Mutations in a minibinder against a Bacteroidota DUF4375 domain-containing protein

The binder covers a patch of helices and loops on its target, a DUF4375 domain-containing protein from Bacteroidota. This surface mixes acidic and basic side chains with polar, aliphatic and aromatic ones.

Target sequence: MKLENNWKNKSLENLEKDVWSESEYSSHLVTTCHKLRKKQLKDFDIEDLRIMIGQNIGLNYLIPLAVEELKQNILAEGDFYEGDLLKSVLTSEADYWKKEKENWSLVVNLFKEKRDELDYNHKELFDSFKDFEKING

Starting minibinder, 91 residues: RRVFTAKVRKPAGEGSDPKIVSADGDSDAAPAMKKAVAAAKGLPLADAMHKMKEILEEETGFKVKMRDIVEKDEDGEPYYIINVTLIEKEN

The two are predicted to dock like this:
Amino acid sequence: MKLENNWKNKSLENLEKDVWSESEYSSHLVTTCHKLRKKQLKDFDIEDLRIMIGQNIGLNYLIPLAVEELKQNILAEGDFYEGDLLKSVLTSEADYWKKEKENWSLVVNLFKEKRDELDYNHKELFDSFKDFEKING
Amino acid sequence: RRVFTAKVRKPAGEGSDPKIVSADGDSDAAPAMKKAVAAAKGLPLADAMHKMKEILEEETGFKVKMRDIVEKDEDGEPYYIINVTLIEKEN
Repeated sequence: MKLENNWKNKSLENLEKDVWSESEYSSHLVTTCHKLRKKQLKDFDIEDLRIMIGQNIGLNYLIPLAVEELKQNILAEGDFYEGDLLKSVLTSEADYWKKEKENWSLVVNLFKEKRDELDYNHKELFDSFKDFEKING
Repeated sequence: RRVFTAKVRKPAGEGSDPKIVSADGDSDAAPAMKKAVAAAKGLPLADAMHKMKEILEEETGFKVKMRDIVEKDEDGEPYYIINVTLIEKEN
């Protein structure tokens, strides 16, 4: 996928040209996702990425951002646990990864390159990676 | 630092109720855990986890980590195990 110039200065709703209707829902998750639709991508932190990728929202733009974070720290942590960003990436919608094989290859290679930073406390990441690798393997 | 851990089981149905299935560590955190689980009744997984985290942080002041794992029961029906860890913050 080609990314437009200065895409990180824009929000998902701008980039996807899709403005969500105001939510009447009281759920914290729904409210947070609506707020993050309007947030400039350059301002996304690890938790913002974890939440939105976990809901399969904005993957065309958010996966590249998550990969940048994972290159710096494969165990990048949002609000829940060490490696929770990687878990969201590895378990995100398979149809995205079937379409974006270059990004899939990047994540597979990154995981293999950095596997020495993972240990027995990260068993679920290894389990998720097995399924992730099978998407295009 | 004081640490409390618990495993919470939640059937996969979106309106299911979470239940504590094991706990270990600081007994002062146990009432907060019970309150958090009660408040998460009937919520989908992500909202249940957020609600529990919110209450646990409010009641204990501890750092709260949570990790969900999907498992299958004897009949092959999926359920979640939510591993909850509360860690006393240093002042």

Every structure and binding effect described here is computed, and none is measured. Each mutant is made from the reference, meaning the best design so far, and is compared with it. The first reference is the starting design, which has no reliable placement on the target, so its residues cannot be assigned contacts.

The first mutant, A46L, enlarges an alanine in helix 2 of the binder. It is predicted to bind more weakly than the reference. Its position on the target is also uncertain, leaving no contacts to explain the loss.

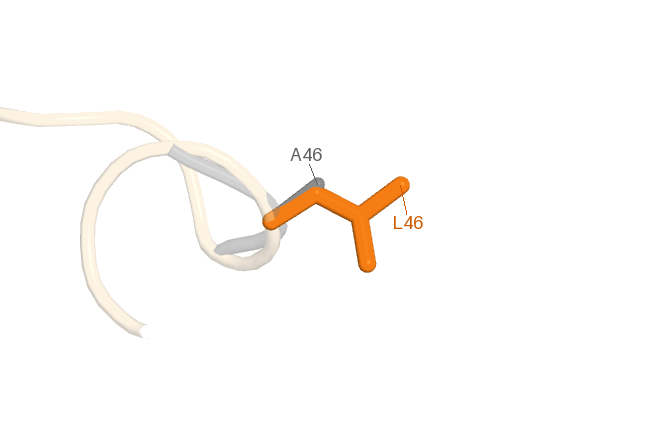
Binder mutation A46L, with the old side chain in gray overlaid on the new pose and the new one in orange; target residues, blue in close-ups, are too distant to appear. Only one of the repeated predictions is pictured each time, with dashes for its possible hydrogen bonds; the text follows the consensus of the predictions, so the two can differ.

D47M replaces the neighboring aspartate in helix 2, which has no known partner, with an uncharged, flexible methionine. The mutation is predicted to impair binding. The complex remains too uncertain to show why.

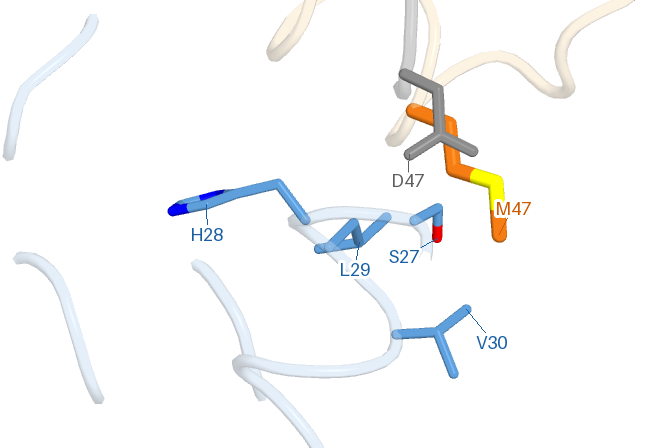
Binder mutation D47M with target S27, H28, L29 and V30.

In strand 3 of the binder, R67Y exchanges an arginine with undefined contacts for a tyrosine. Weaker binding is predicted, and the aromatic ring cannot be assigned a partner either.

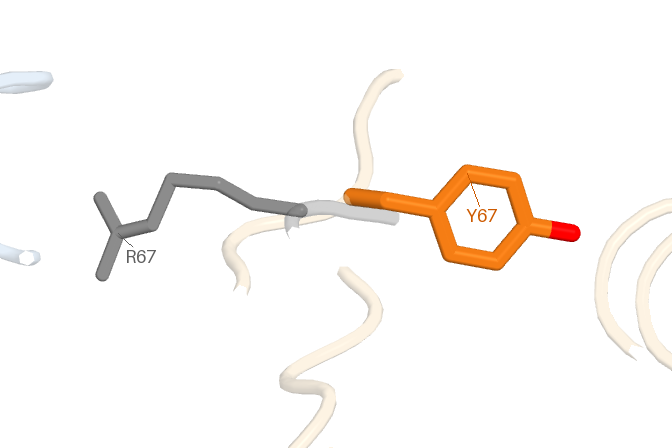
Binder mutation R67Y, with the old binder overlaid on the new pose and no target residue in range.

R67M turns the same arginine into methionine, keeping a long chain but removing the charge. This mutant is also predicted to bind more weakly. The charge may matter, though without a dependable structure that is only a guess.

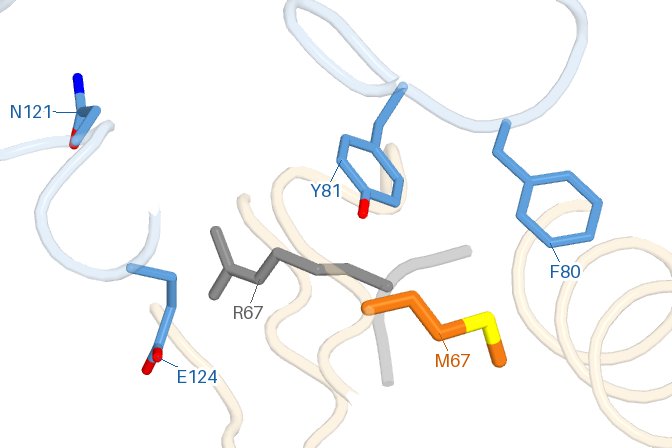
Binder mutation R67M with target F80, Y81, N121 and E124.

Back in helix 2, A46W puts a bulky tryptophan in place of the small alanine. It is predicted to impair binding. As with leucine, added hydrophobic bulk here fails to give the binder a settled position.

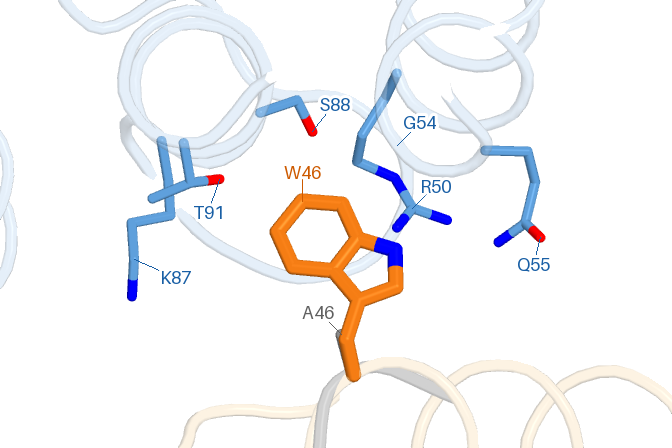
Binder mutation A46W, with the old binder overlaid on the new pose, near target R50, G54, Q55, K87, S88 and T91.

D47N converts the helix 2 aspartate into a neutral amide of nearly the same shape. The prediction is for weaker binding. No reliable contacts emerge, although the two substitutions tried here together suggest some value in the carboxylate.

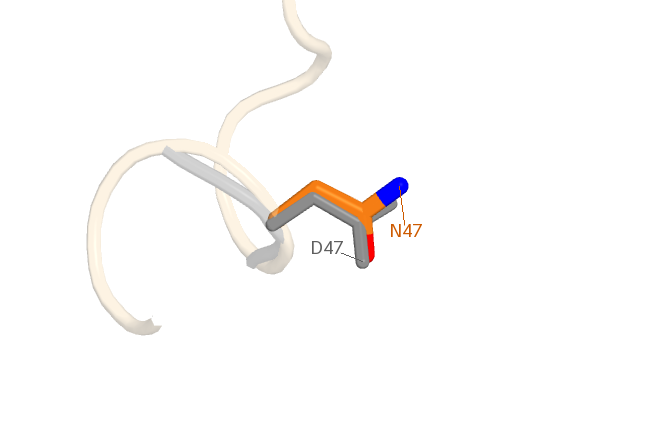
Binder mutation D47N, with the old binder overlaid on the new pose and no target residue near enough to show.

R67W places a tryptophan at the strand 3 arginine, whose partners are still undefined. The mutant is predicted to bind more weakly. Its docking is unresolved, but it shares the loss of positive charge with the tyrosine and methionine mutants.

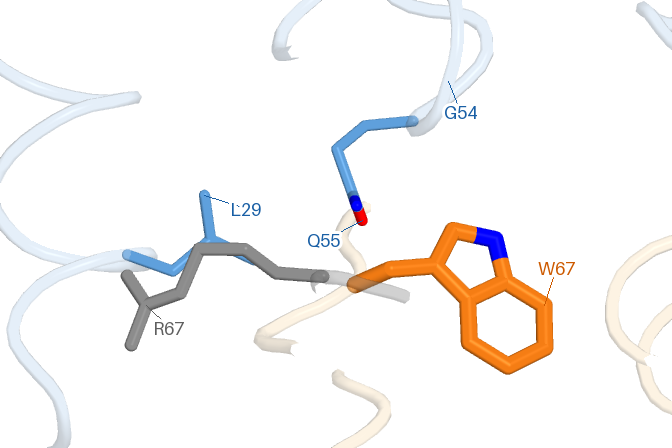
Binder mutation R67W, with the old binder overlaid on the new pose, near target L29, G54 and Q55.

Further along strand 3, I69N swaps an isoleucine with no assigned contacts for a polar asparagine. This is predicted to impair binding, so the starting design stays the reference. Asparagine generally suits strands less well than isoleucine, but there is no trustworthy complex against which to check that explanation.

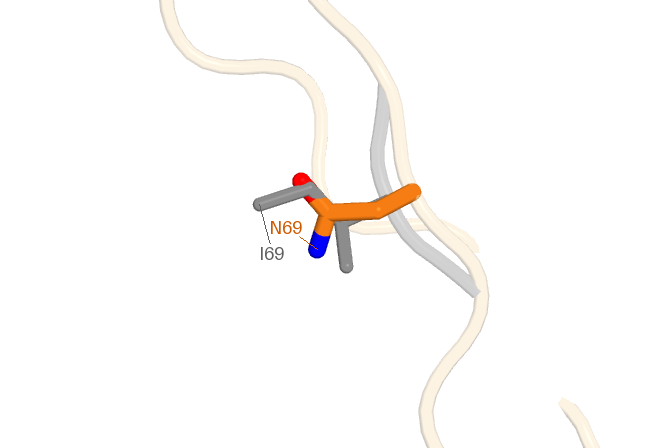
Binder mutation I69N, with the old binder overlaid on the new pose and no target residue close by.

A46E gives the helix 2 alanine, still without known contacts, a long acidic side chain. The mutant is predicted to bind far more tightly and becomes the reference. The binder now takes a well-defined position, in which its E46 lies against target L29 and forms a salt bridge with target R50. That charge pair probably helps fix the helix in place, which neither leucine nor tryptophan could do in the same way. The gain comes despite the nearby negative charge of target E47.

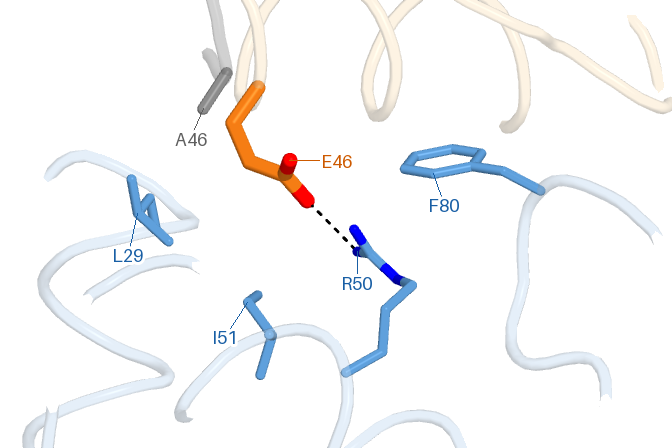
Binder mutation A46E with target L29, R50, I51 and F80.

D47M is now made with E46 present. In this reference, binder D47 hydrogen bonds to target S27 and to the backbone of target H28 and L29. The mutation is predicted to impair binding severely. Methionine makes no persistent contact with the target, and the binder sits differently. Aspartate is well suited to accepting hydrogen bonds from exposed backbone amides at the start of a helix, so the mutation likely removes an anchor.

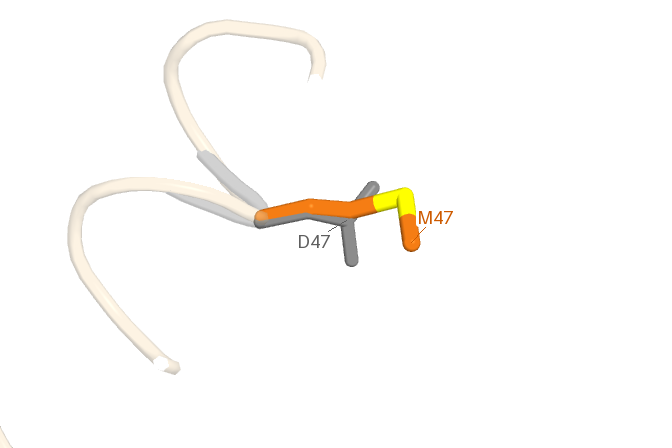
Binder mutation D47M, with the old binder overlaid on the new pose and no target residue within drawing range.

R67L puts leucine in strand 3, where the reference arginine rests against target Y81 and forms a salt bridge with target E124. Much weaker binding is predicted. The binder no longer has a reliable placement, which suggests that a hydrophobic side chain cannot stand in for the charge pair.

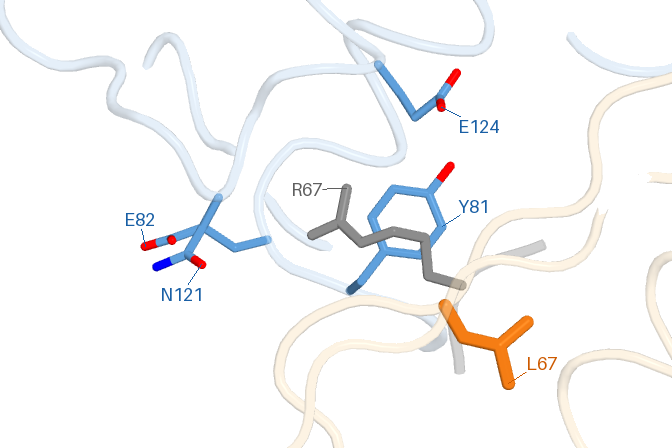
Binder mutation R67L with target Y81, E82, N121 and E124.

R67K exchanges that arginine, with its contacts to target Y81 and E124, for lysine. This mutant is predicted to bind more tightly, and the reference becomes A46E/R67K. Lysine keeps both interactions, adds packing against target E124 and donates a hydrogen bond to the backbone of target N121. Its compact charged tip may fit this spot better than the broad guanidinium group. Next door, binder M66 loses its packing against target F80.

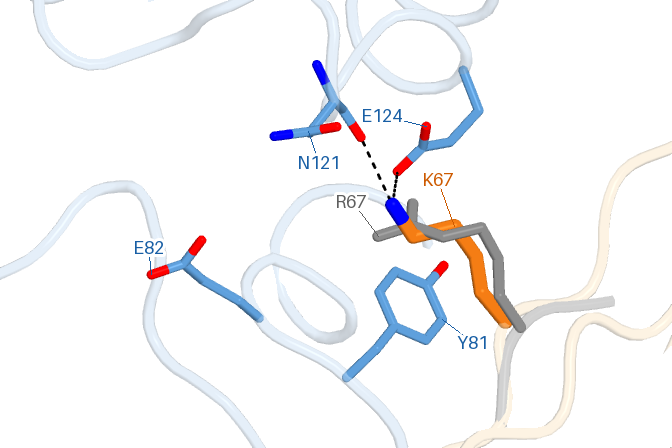
Binder mutation R67K with target Y81, E82, N121 and E124.

M66L alters that neighboring methionine, which now holds target F80 only through a hydrogen bond between the two backbones. The mutation is predicted to improve binding and is carried forward, giving A46E/M66L/R67K. Leucine retains the hydrogen bond and restores packing against F80. A branched, less flexible side chain plausibly sits more steadily against the aromatic residue.

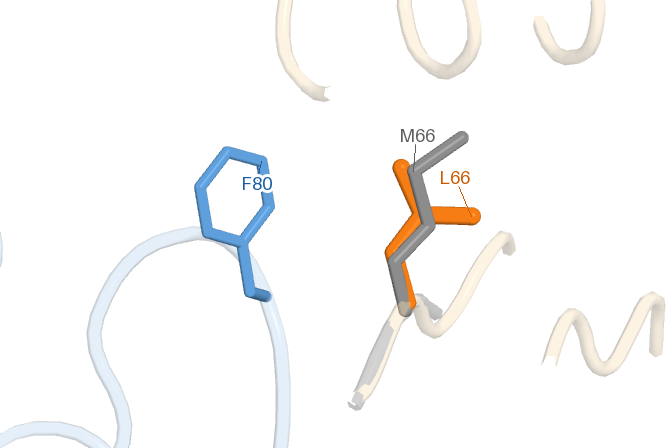
Binder mutation M66L with target F80.

E46D shortens the binder glutamate that touches target L29, pairs with target R50 and lies near target E47. The mutant is predicted to bind far more weakly, and glutamate is kept. Aspartate preserves the L29 contact and the salt bridge while avoiding the close like charge, and binder D47 even gains packing against L29. The contacts therefore do not explain the loss. One possibility is that the shorter chain reaches R50 with poorer geometry.

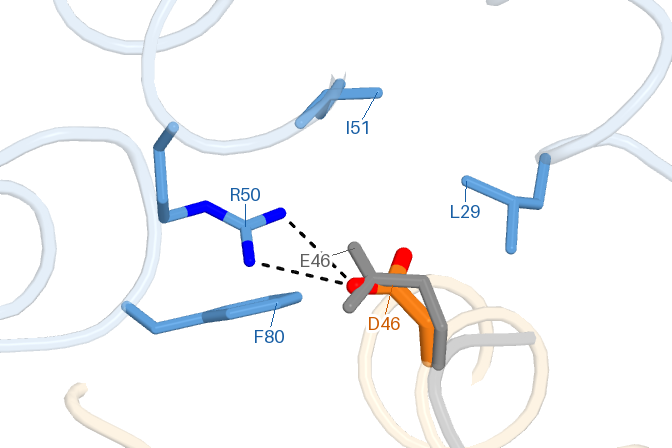
Binder mutation E46D with target L29, R50, I51 and F80.

K67R returns arginine to strand 3, this time beside L66. The lysine it replaces touches target Y81, pairs with target E124 and bonds to the backbone of target N121. The change is predicted to impair binding greatly, so lysine stays. Arginine still packs against Y81 and E124 and forms the salt bridge, but the N121 hydrogen bond disappears. That bond may be why lysine is preferred with either methionine or leucine beside it.

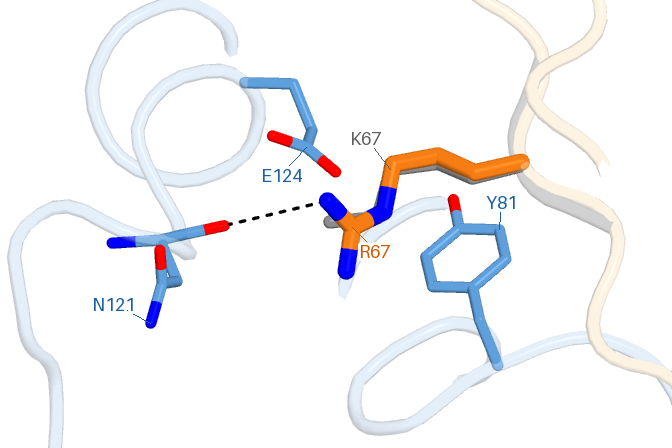
Binder mutation K67R with target Y81, N121 and E124.

D47Q substitutes a longer, neutral amide for the binder aspartate that bonds to target S27 and the backbone of target H28 and L29. Binding is predicted to be much weaker, and the reference is unchanged. The mutant cannot be placed on the target with confidence. Glutamine can form hydrogen bonds, as can the asparagine tried earlier, so this site probably depends on the negative charge and perhaps also on a short reach.

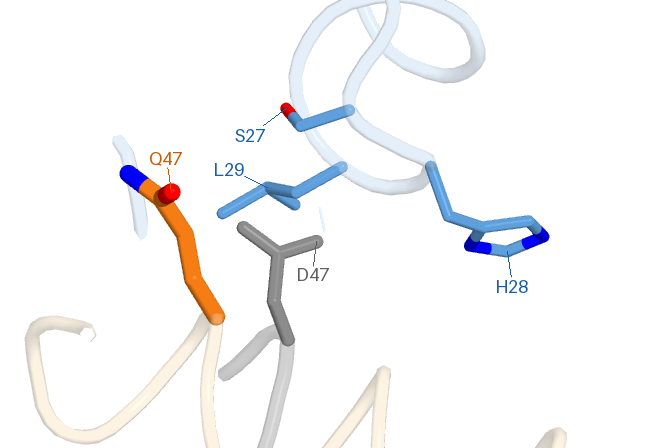
Binder mutation D47Q with target S27, H28 and L29.

The best design of the series is A46E/M66L/R67K, which is predicted to bind far more tightly than the starting design.

Final sequence: RRVFTAKVRKPAGEGSDPKIVSADGDSDAAPAMKKAVAAAKGLPLEDAMHKMKEILEEETGFKVKLKDIVEKDEDGEPYYIINVTLIEKEN

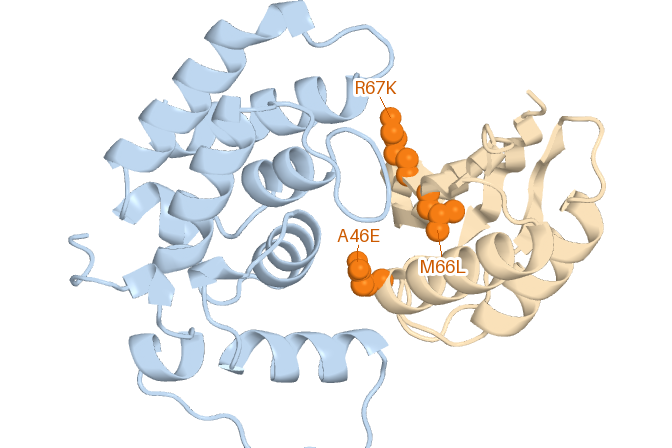
The whole final complex, with the target in pale blue, the binder in pale orange and the side chains that differ from the start as orange spheres.

The predictions favor a binder that engages this target through helix 2 and strand 3. In the helix, they favor glutamate at position 46, against target L29 and R50, and aspartate at 47, bonded to target S27 and the H28 and L29 backbone. In the strand, they favor leucine at 66, which adds packing to a backbone hydrogen bond with target F80, and lysine at 67, which reaches target Y81, N121 and E124 at once.

Other binder residues complete the modelled interface: M49 lies against target F80, H50 packs and hydrogen bonds with target H28, K53 bonds to the backbone of target D79 and touches D79 and F80, and K65 forms a salt bridge with target E77. These positions are not varied, so their best side chains are unknown.

The predictions argue against shortening the acid at binder position 46, placing a neutral residue at 47, or removing the positive charge at 67, where even arginine falls short of lysine. Large hydrophobic residues at 46 and asparagine at 69 are also disfavored, although that evidence comes only from designs with no reliable placement on the target.